# Reading a nanobody interface with ribosomal protein bL21

The target is the bacterial large ribosomal subunit protein bL21.

Target sequence: MYAIIRTGGKQYRVQPGDVVRLERVEGALGTTVTLNEVLLLGGDPVRVGMPRVEGASVVGTVVAQARDRKIRVFKYKKRKHYRRTKGHRQAFTAVRIDRVQV

Starting nanobody, numbered sequentially along the chain: EVQLVESGGGVVQPGGSLRLSCAASGFTSPIDIMYWYRQAAGIERELIASILRSGRANYVDSVKGRFTISRDNSENTMYLQMNSLRAEDTGLYYCAAHGESDSGVFPMYWGQGTLVTVSS

Backbone model:
Amino acid sequence: MYAIIRTGGKQYRVQPGDVVRLERVEGALGTTVTLNEVLLLGGDPVRVGMPRVEGASVVGTVVAQARDRKIRVFKYKKRKHYRRTKGHRQAFTAVRIDRVQV
Amino acid sequence: EVQLVESGGGVVQPGGSLRLSCAASGFTSPIDIMYWYRQAAGIERELIASILRSGRANYVDSVKGRFTISRDNSENTMYLQMNSLRAEDTGLYYCAAHGESDSGVFPMYWGQGTLVTVSS
Repeated sequence: MYAIIRTGGKQYRVQPGDVVRLERVEGALGTTVTLNEVLLLGGDPVRVGMPRVEGASVVGTVVAQARDRKIRVFKYKKRKHYRRTKGHRQAFTAVRIDRVQV
Repeated sequence: EVQLVESGGGVVQPGGSLRLSCAASGFTSPIDIMYWYRQAAGIERELIASILRSGRANYVDSVKGRFTISRDNSENTMYLQMNSLRAEDTGLYYCAAHGESDSGVFPMYWGQGTLVTVSS
């Protein structure tokens, strides 16, 4: 069974066993994450939220945190033309989808 | 066909060390995150460490300071150096990984596991 969820302003089509890169979610490795904004449940029949499917959630586990920035912002480094990668956050949380609950 | 093959498991005394390897093949895009899981008898498979393509490593508390995960991106190979092994570290050790994806959603691939036995 798959679900379409919304979190951090983005939609994801997920099923058990998938890994999803999400914006910042608190938790150490192994922490359970519950995602309650389920817009659609796949299946027969398909269940469509209005706007959410009531009683549905997606449960996952934190499998990686990437909180450190690798990219430094340099406004003065180049003398002539400067391409700025300011504030690009490398921070994400990888979550493995364990199950879809109804 | 994606394949992950673990090696390096064996029998070791408490306090000993082992180094596991995981060779990945068949990915059509760069490998994004690689993982070590372990499974003791009668217990669900548990994540113990992960490593990003950048080399950034994450560990569960039970292995911090004892285990070191690393990867060689040119060989698509991951390693787990296990030191100060304890009886509770006994189990099947699985490699897992997924490739990069534009969607941000990634199917996970699994190896078949390599057995580590810590006993006197």

All structures and outcomes here are computed rather than measured, so experiments might tell a different story.

## Position 108 in CDR3

Q: What does the swap M108L do in the binder's CDR3 loop?

A: The modelled interaction gets stronger, and this mutant becomes the reference, the best design so far. M108 rests against target V19 and R96, while leucine keeps only V19. The gain may arise because a shorter, less flexible hydrophobic side chain fits this valine at a smaller cost in lost motion.

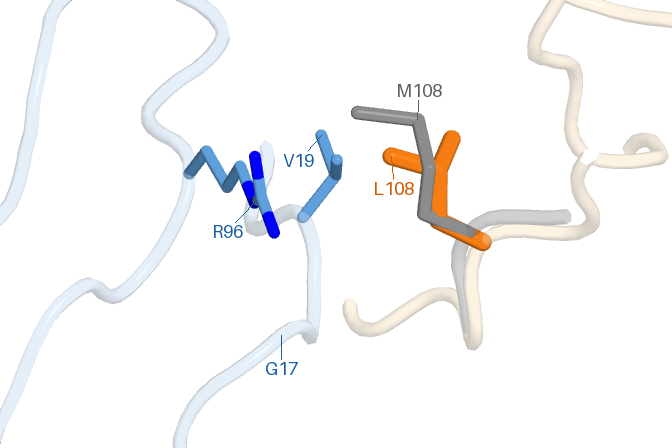
M108L near target G17, V19 and R96, with the old side chain gray, the new one orange and the target's residues blue. Here and below, any dashes link polar atoms that lie close in one sampled model; the text counts only contacts that most of the models share.

Q: How does the isomer compare, in L108I?

A: It ranks worse, so L108 stays. Leucine sits against target V19, whereas isoleucine only grazes V19 and G17. Branching closer to the backbone probably puts the same bulk where it meets less of the target.

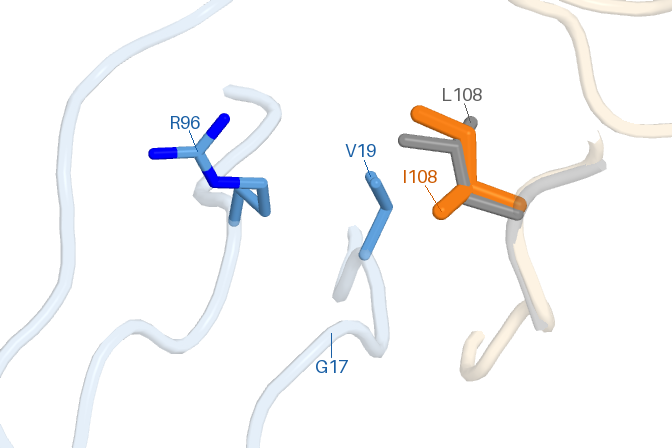
L108I with target G17, V19 and R96.

## Across the CDR loops

Q: What happens when L52F in CDR2 is paired with S103M in CDR3?

A: The calculation disfavors the pair, and neither is kept. L52 contacts target A66 and F92, and phenylalanine adds A64 and Q65. Binder position 103 only brushes target Y12 as either residue. The wider contact does not explain the loss, and either swap could be responsible.

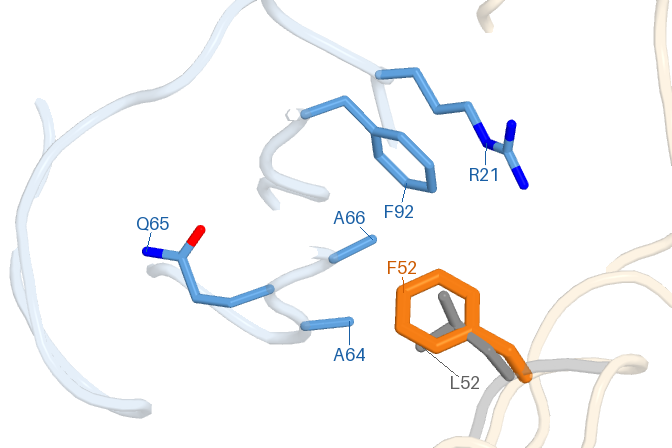
L52F with target R21, A64, Q65, A66 and F92.

Q: Y35F removes a hydroxyl group from CDR1. What follows?

A: This mutant ranks far worse, and Y35 remains. Tyrosine lies against target V63, but with phenylalanine the binder cannot be placed reliably. That suggests the hydroxyl matters, although a nonpolar contact with valine does not reveal why.

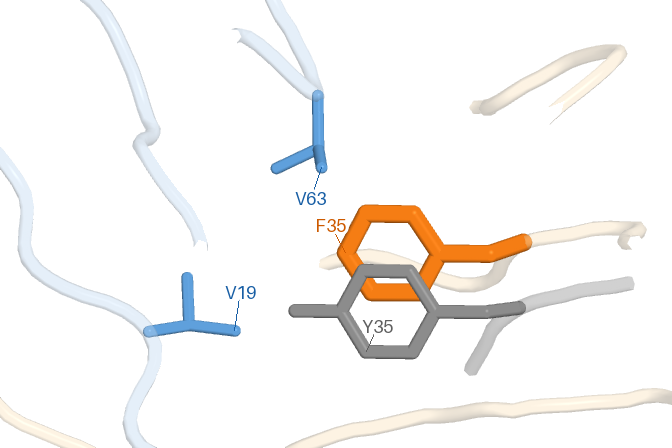
Y35F with target V19 and V63.

Q: How does P107H, in CDR3, fare?

A: It is expected to hurt badly and is dropped. P107 makes only glancing contact with target D18, and the mutant has no dependable bound structure. So faint an original contact leaves the size of the loss unexplained.

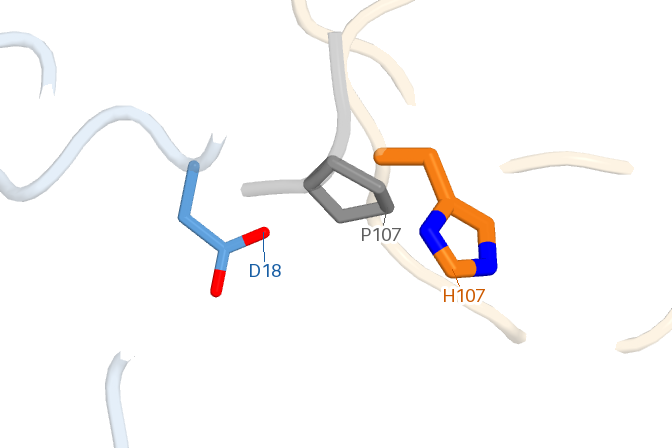
P107H, laid onto the earlier design's pose, with target D18.

Q: What comes of combining R56K in CDR2 with L108N in CDR3?

A: The modelled interaction gets much weaker, so the reference stands. There, R56 leans on target A66 and L108 on target V19, while the mutant's placement is uncertain. A polar amide is plausibly a poor partner for valine, but its effect cannot be separated from that of the lysine.

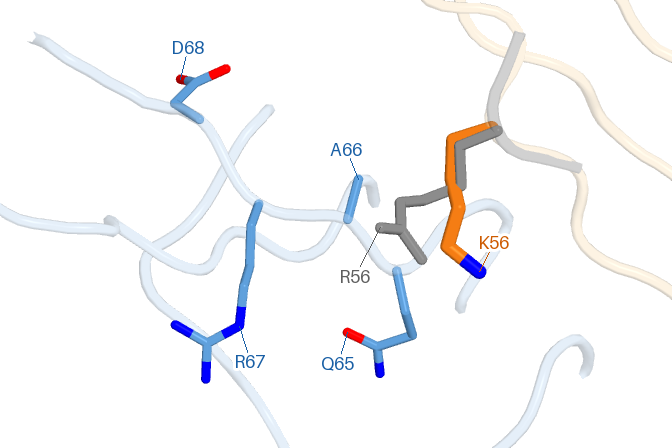
R56K with target Q65, A66, R67 and D68.

Q: And N58L in CDR2 together with G104D in CDR3?

A: The calculation favors this mutant, and both swaps enter the reference. L58 retains the asparagine's contacts with target L29 and A64 but gives up its hydrogen bond to the Q65 backbone. D104 preserves the glycine's main-chain hydrogen bond with target R21 and adds contact with Y12. Elsewhere, binder L52 loses touch with target F92, and binder R56 with A66. Leucine may suit its nonpolar neighbors, and aspartate may fill space that glycine leaves open, but neither is tested alone.

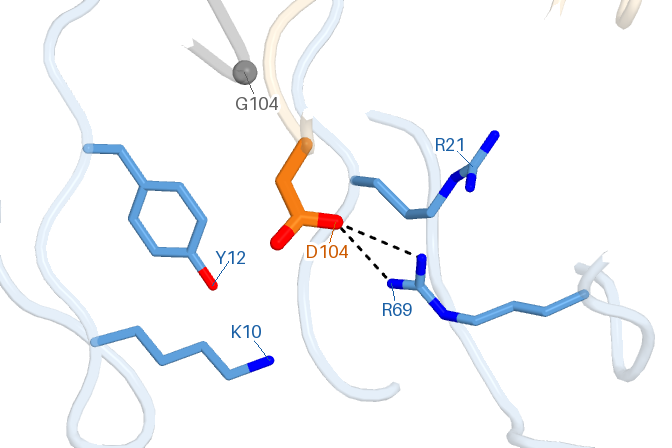
G104D with target K10, Y12, R21 and R69.

## CDR1 and CDR2, with position 104

Q: What is the effect of removing a CDR2 side chain through R56G?

A: The ranking hardly moves, and R56 is retained. Arginine hydrogen-bonds to the backbone of target Q65, whereas glycine has no consistent contact. Binder L58 gains contact with Q65, which may compensate, or the hydrogen bond may simply be worth little.

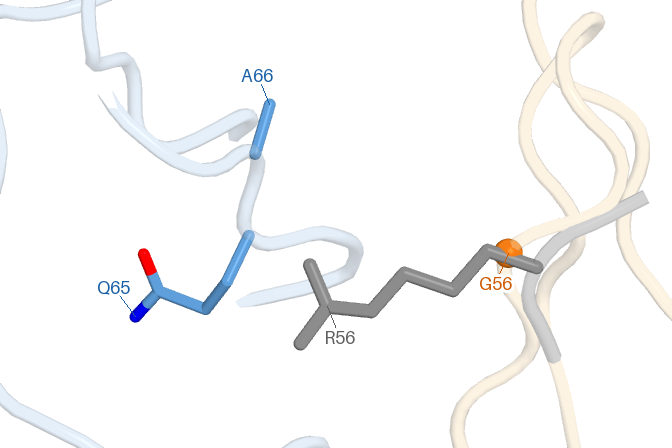
R56G with target Q65 and A66.

Q: Does I33L in CDR1 change the prediction?

A: It comes out about level, so I33 stays. Isoleucine skims target A64, F92 and A94, while leucine settles against A64. One firmer contact seems to be worth about as much as the scattered light ones.

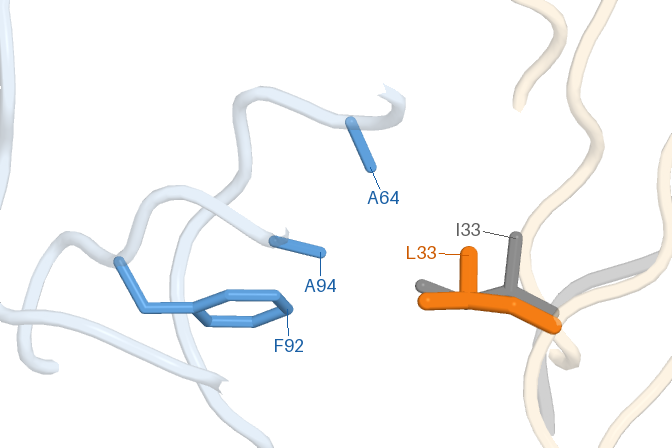
I33L with target A64, F92 and A94.

Q: L52V shortens a CDR2 side chain while D104E lengthens one in CDR3. What results?

A: The pair is strongly disfavored by the calculation and is discarded. V52 still meets target A66. E104 keeps the contact with target Y12 and the main-chain bond with R21, and now also rests against R21. Binder L58 gains target Q65, but framework W110 loses target R96. That loss may contribute, though the contacts neither explain so large a drop nor single out a swap.

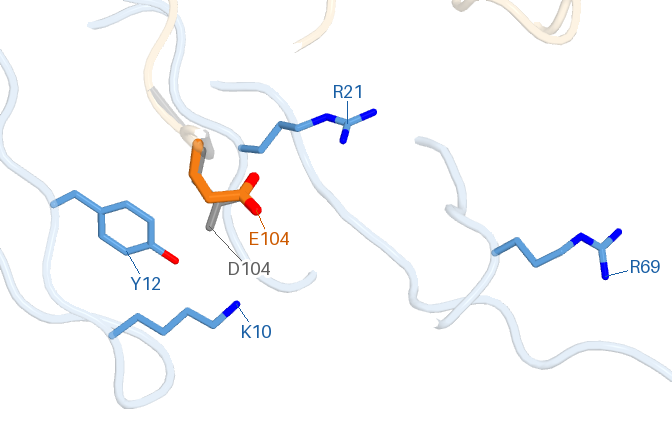
D104E with target K10, Y12, R21 and R69.

Q: How does CDR1 respond to P30Q with Y35M?

A: The mutant ranks far below the reference and is set aside. P30 has no lasting target contact, Y35 meets target V63, and after the swaps no trustworthy complex emerges. Given Y35F, losing the tyrosine is the likelier cause, although replacing proline could also reshape the loop.

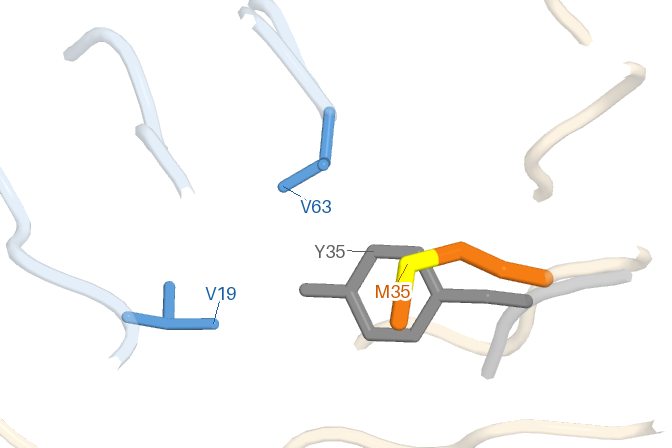
Y35M with target V19 and V63.

## CDR3 and the side chains at 35 and 58

Q: What does P107K do in CDR3?

A: It is expected to help, and K107 joins the reference. Like proline, lysine only brushes target D18. Its positive charge may attract that aspartate from a distance, but no salt bridge appears, so the reason is uncertain. Removing proline is evidently not enough, since histidine fares so poorly in an earlier reference.

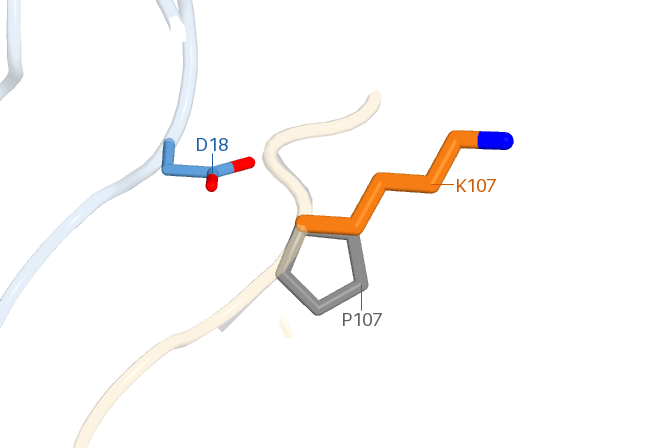
P107K with target D18.

Q: L108Y puts an aromatic ring into CDR3. How does it rank?

A: Far worse, so leucine is kept. Tyrosine contacts target V19, as leucine does, and also reaches R96. Meanwhile binder H98 loses V19 and binder W110 loses R96. The large ring appears to take up this space at its neighbors' expense.

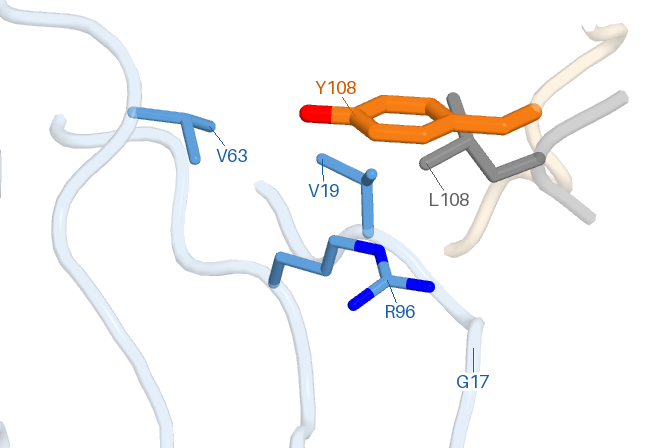
L108Y with target G17, V19, V63 and R96.

Q: What about a ring in CDR2, through L58F?

A: The modelled interaction weakens, and L58 stays. In this comparison both side chains lie against target L29, A64 and Q65, so the contacts offer no explanation. Perhaps the flat, rigid ring follows this surface less well.

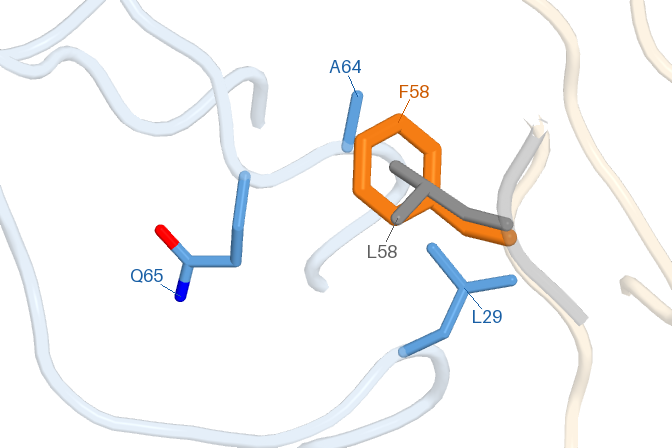
L58F with target L29, A64 and Q65.

Q: What happens when F106M trades a CDR3 ring for a flexible chain?

A: The calculation shows no real preference, and F106 remains. Both residues contact target V19 and R21 and form a backbone-to-backbone hydrogen bond with V19. That bond and some hydrophobic bulk seem to matter more than aromatic character.

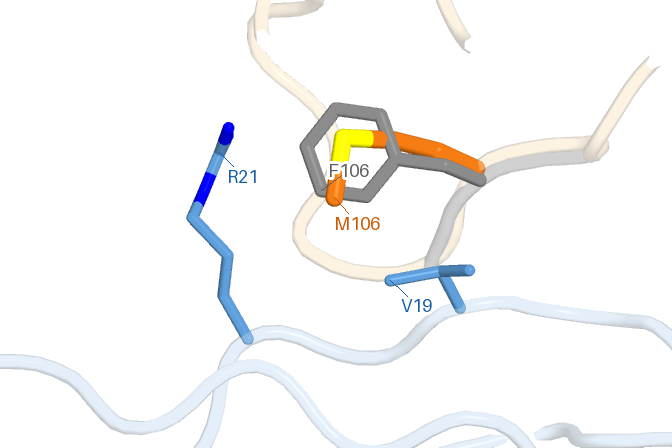
F106M with target V19 and R21.

Q: How does Y35M in CDR1 fare alongside V105L in CDR3?

A: The combination is expected to hurt greatly and is not adopted. In the reference, Y35 meets target V63, and V105 nestles among target Y12, D18 and V20. The mutant has no reliable binding position. Every mutant lacking Y35 behaves this way, which points to that swap and leaves the effect of V105L unknown.

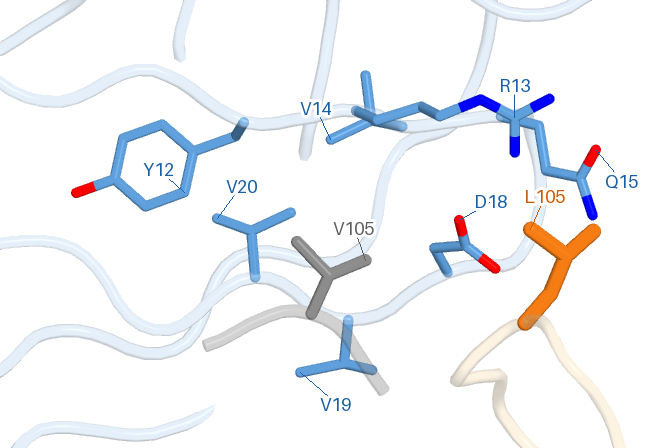
V105L, laid onto the earlier design's pose, with target Y12, V14, D18 and V20 among the residues drawn.

## The whole interface

The best design carries N58L, G104D, P107K and M108L. It ranks far better than the starting nanobody, and its interface is predicted with confidence.

Final sequence: EVQLVESGGGVVQPGGSLRLSCAASGFTSPIDIMYWYRQAAGIERELIASILRSGRALYVDSVKGRFTISRDNSENTMYLQMNSLRAEDTGLYYCAAHGESDSDVFKLYWGQGTLVTVSS

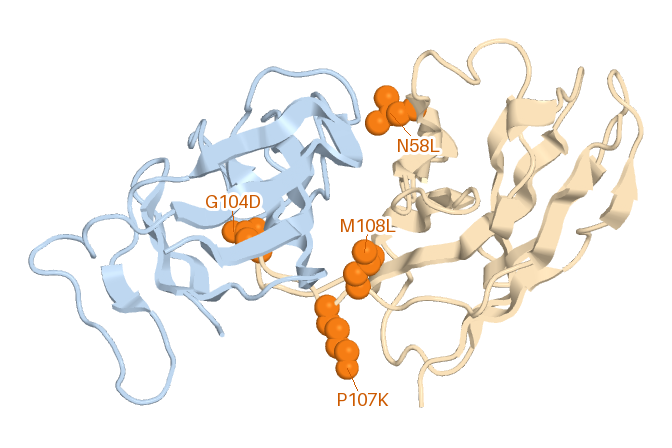
The final complex, with the target pale blue, the binder pale orange and the side chains that differ from the start as orange spheres.

Along the target strand bearing V19 and R21, the predictions favor a CDR3 that makes main-chain hydrogen bonds through positions 104 and 106, with binder V105 against target Y12, D18 and V20. Binder H98, F106 and L108 cover V19, while D32 forms a salt bridge with target R21 and W110 rests on target R96. Position 106 accepts phenylalanine or methionine. Position 108 does best with leucine, ahead of methionine, isoleucine and tyrosine, and 107 does best with lysine.

Around target L29 and V63 to A66, the predictions favor a largely hydrophobic surface of binder I33, Y35, L47, L52, L58 and V60, with S50 hydrogen-bonded to the V63 backbone. They prefer tyrosine at 35 and accept leucine at 33. Leucine outranks phenylalanine at 58, though its gain over asparagine is seen only together with D104. Binder R56, which ends up near the like charge of target R67, appears dispensable.

The calculations argue against replacing Y35, placing histidine at 107, or introducing the rings tried at 58 and 108. They also disfavor L52F with S103M, R56K with L108N, and L52V with D104E. On this target, a side chain that reaches more residues does not reliably give a stronger predicted interaction.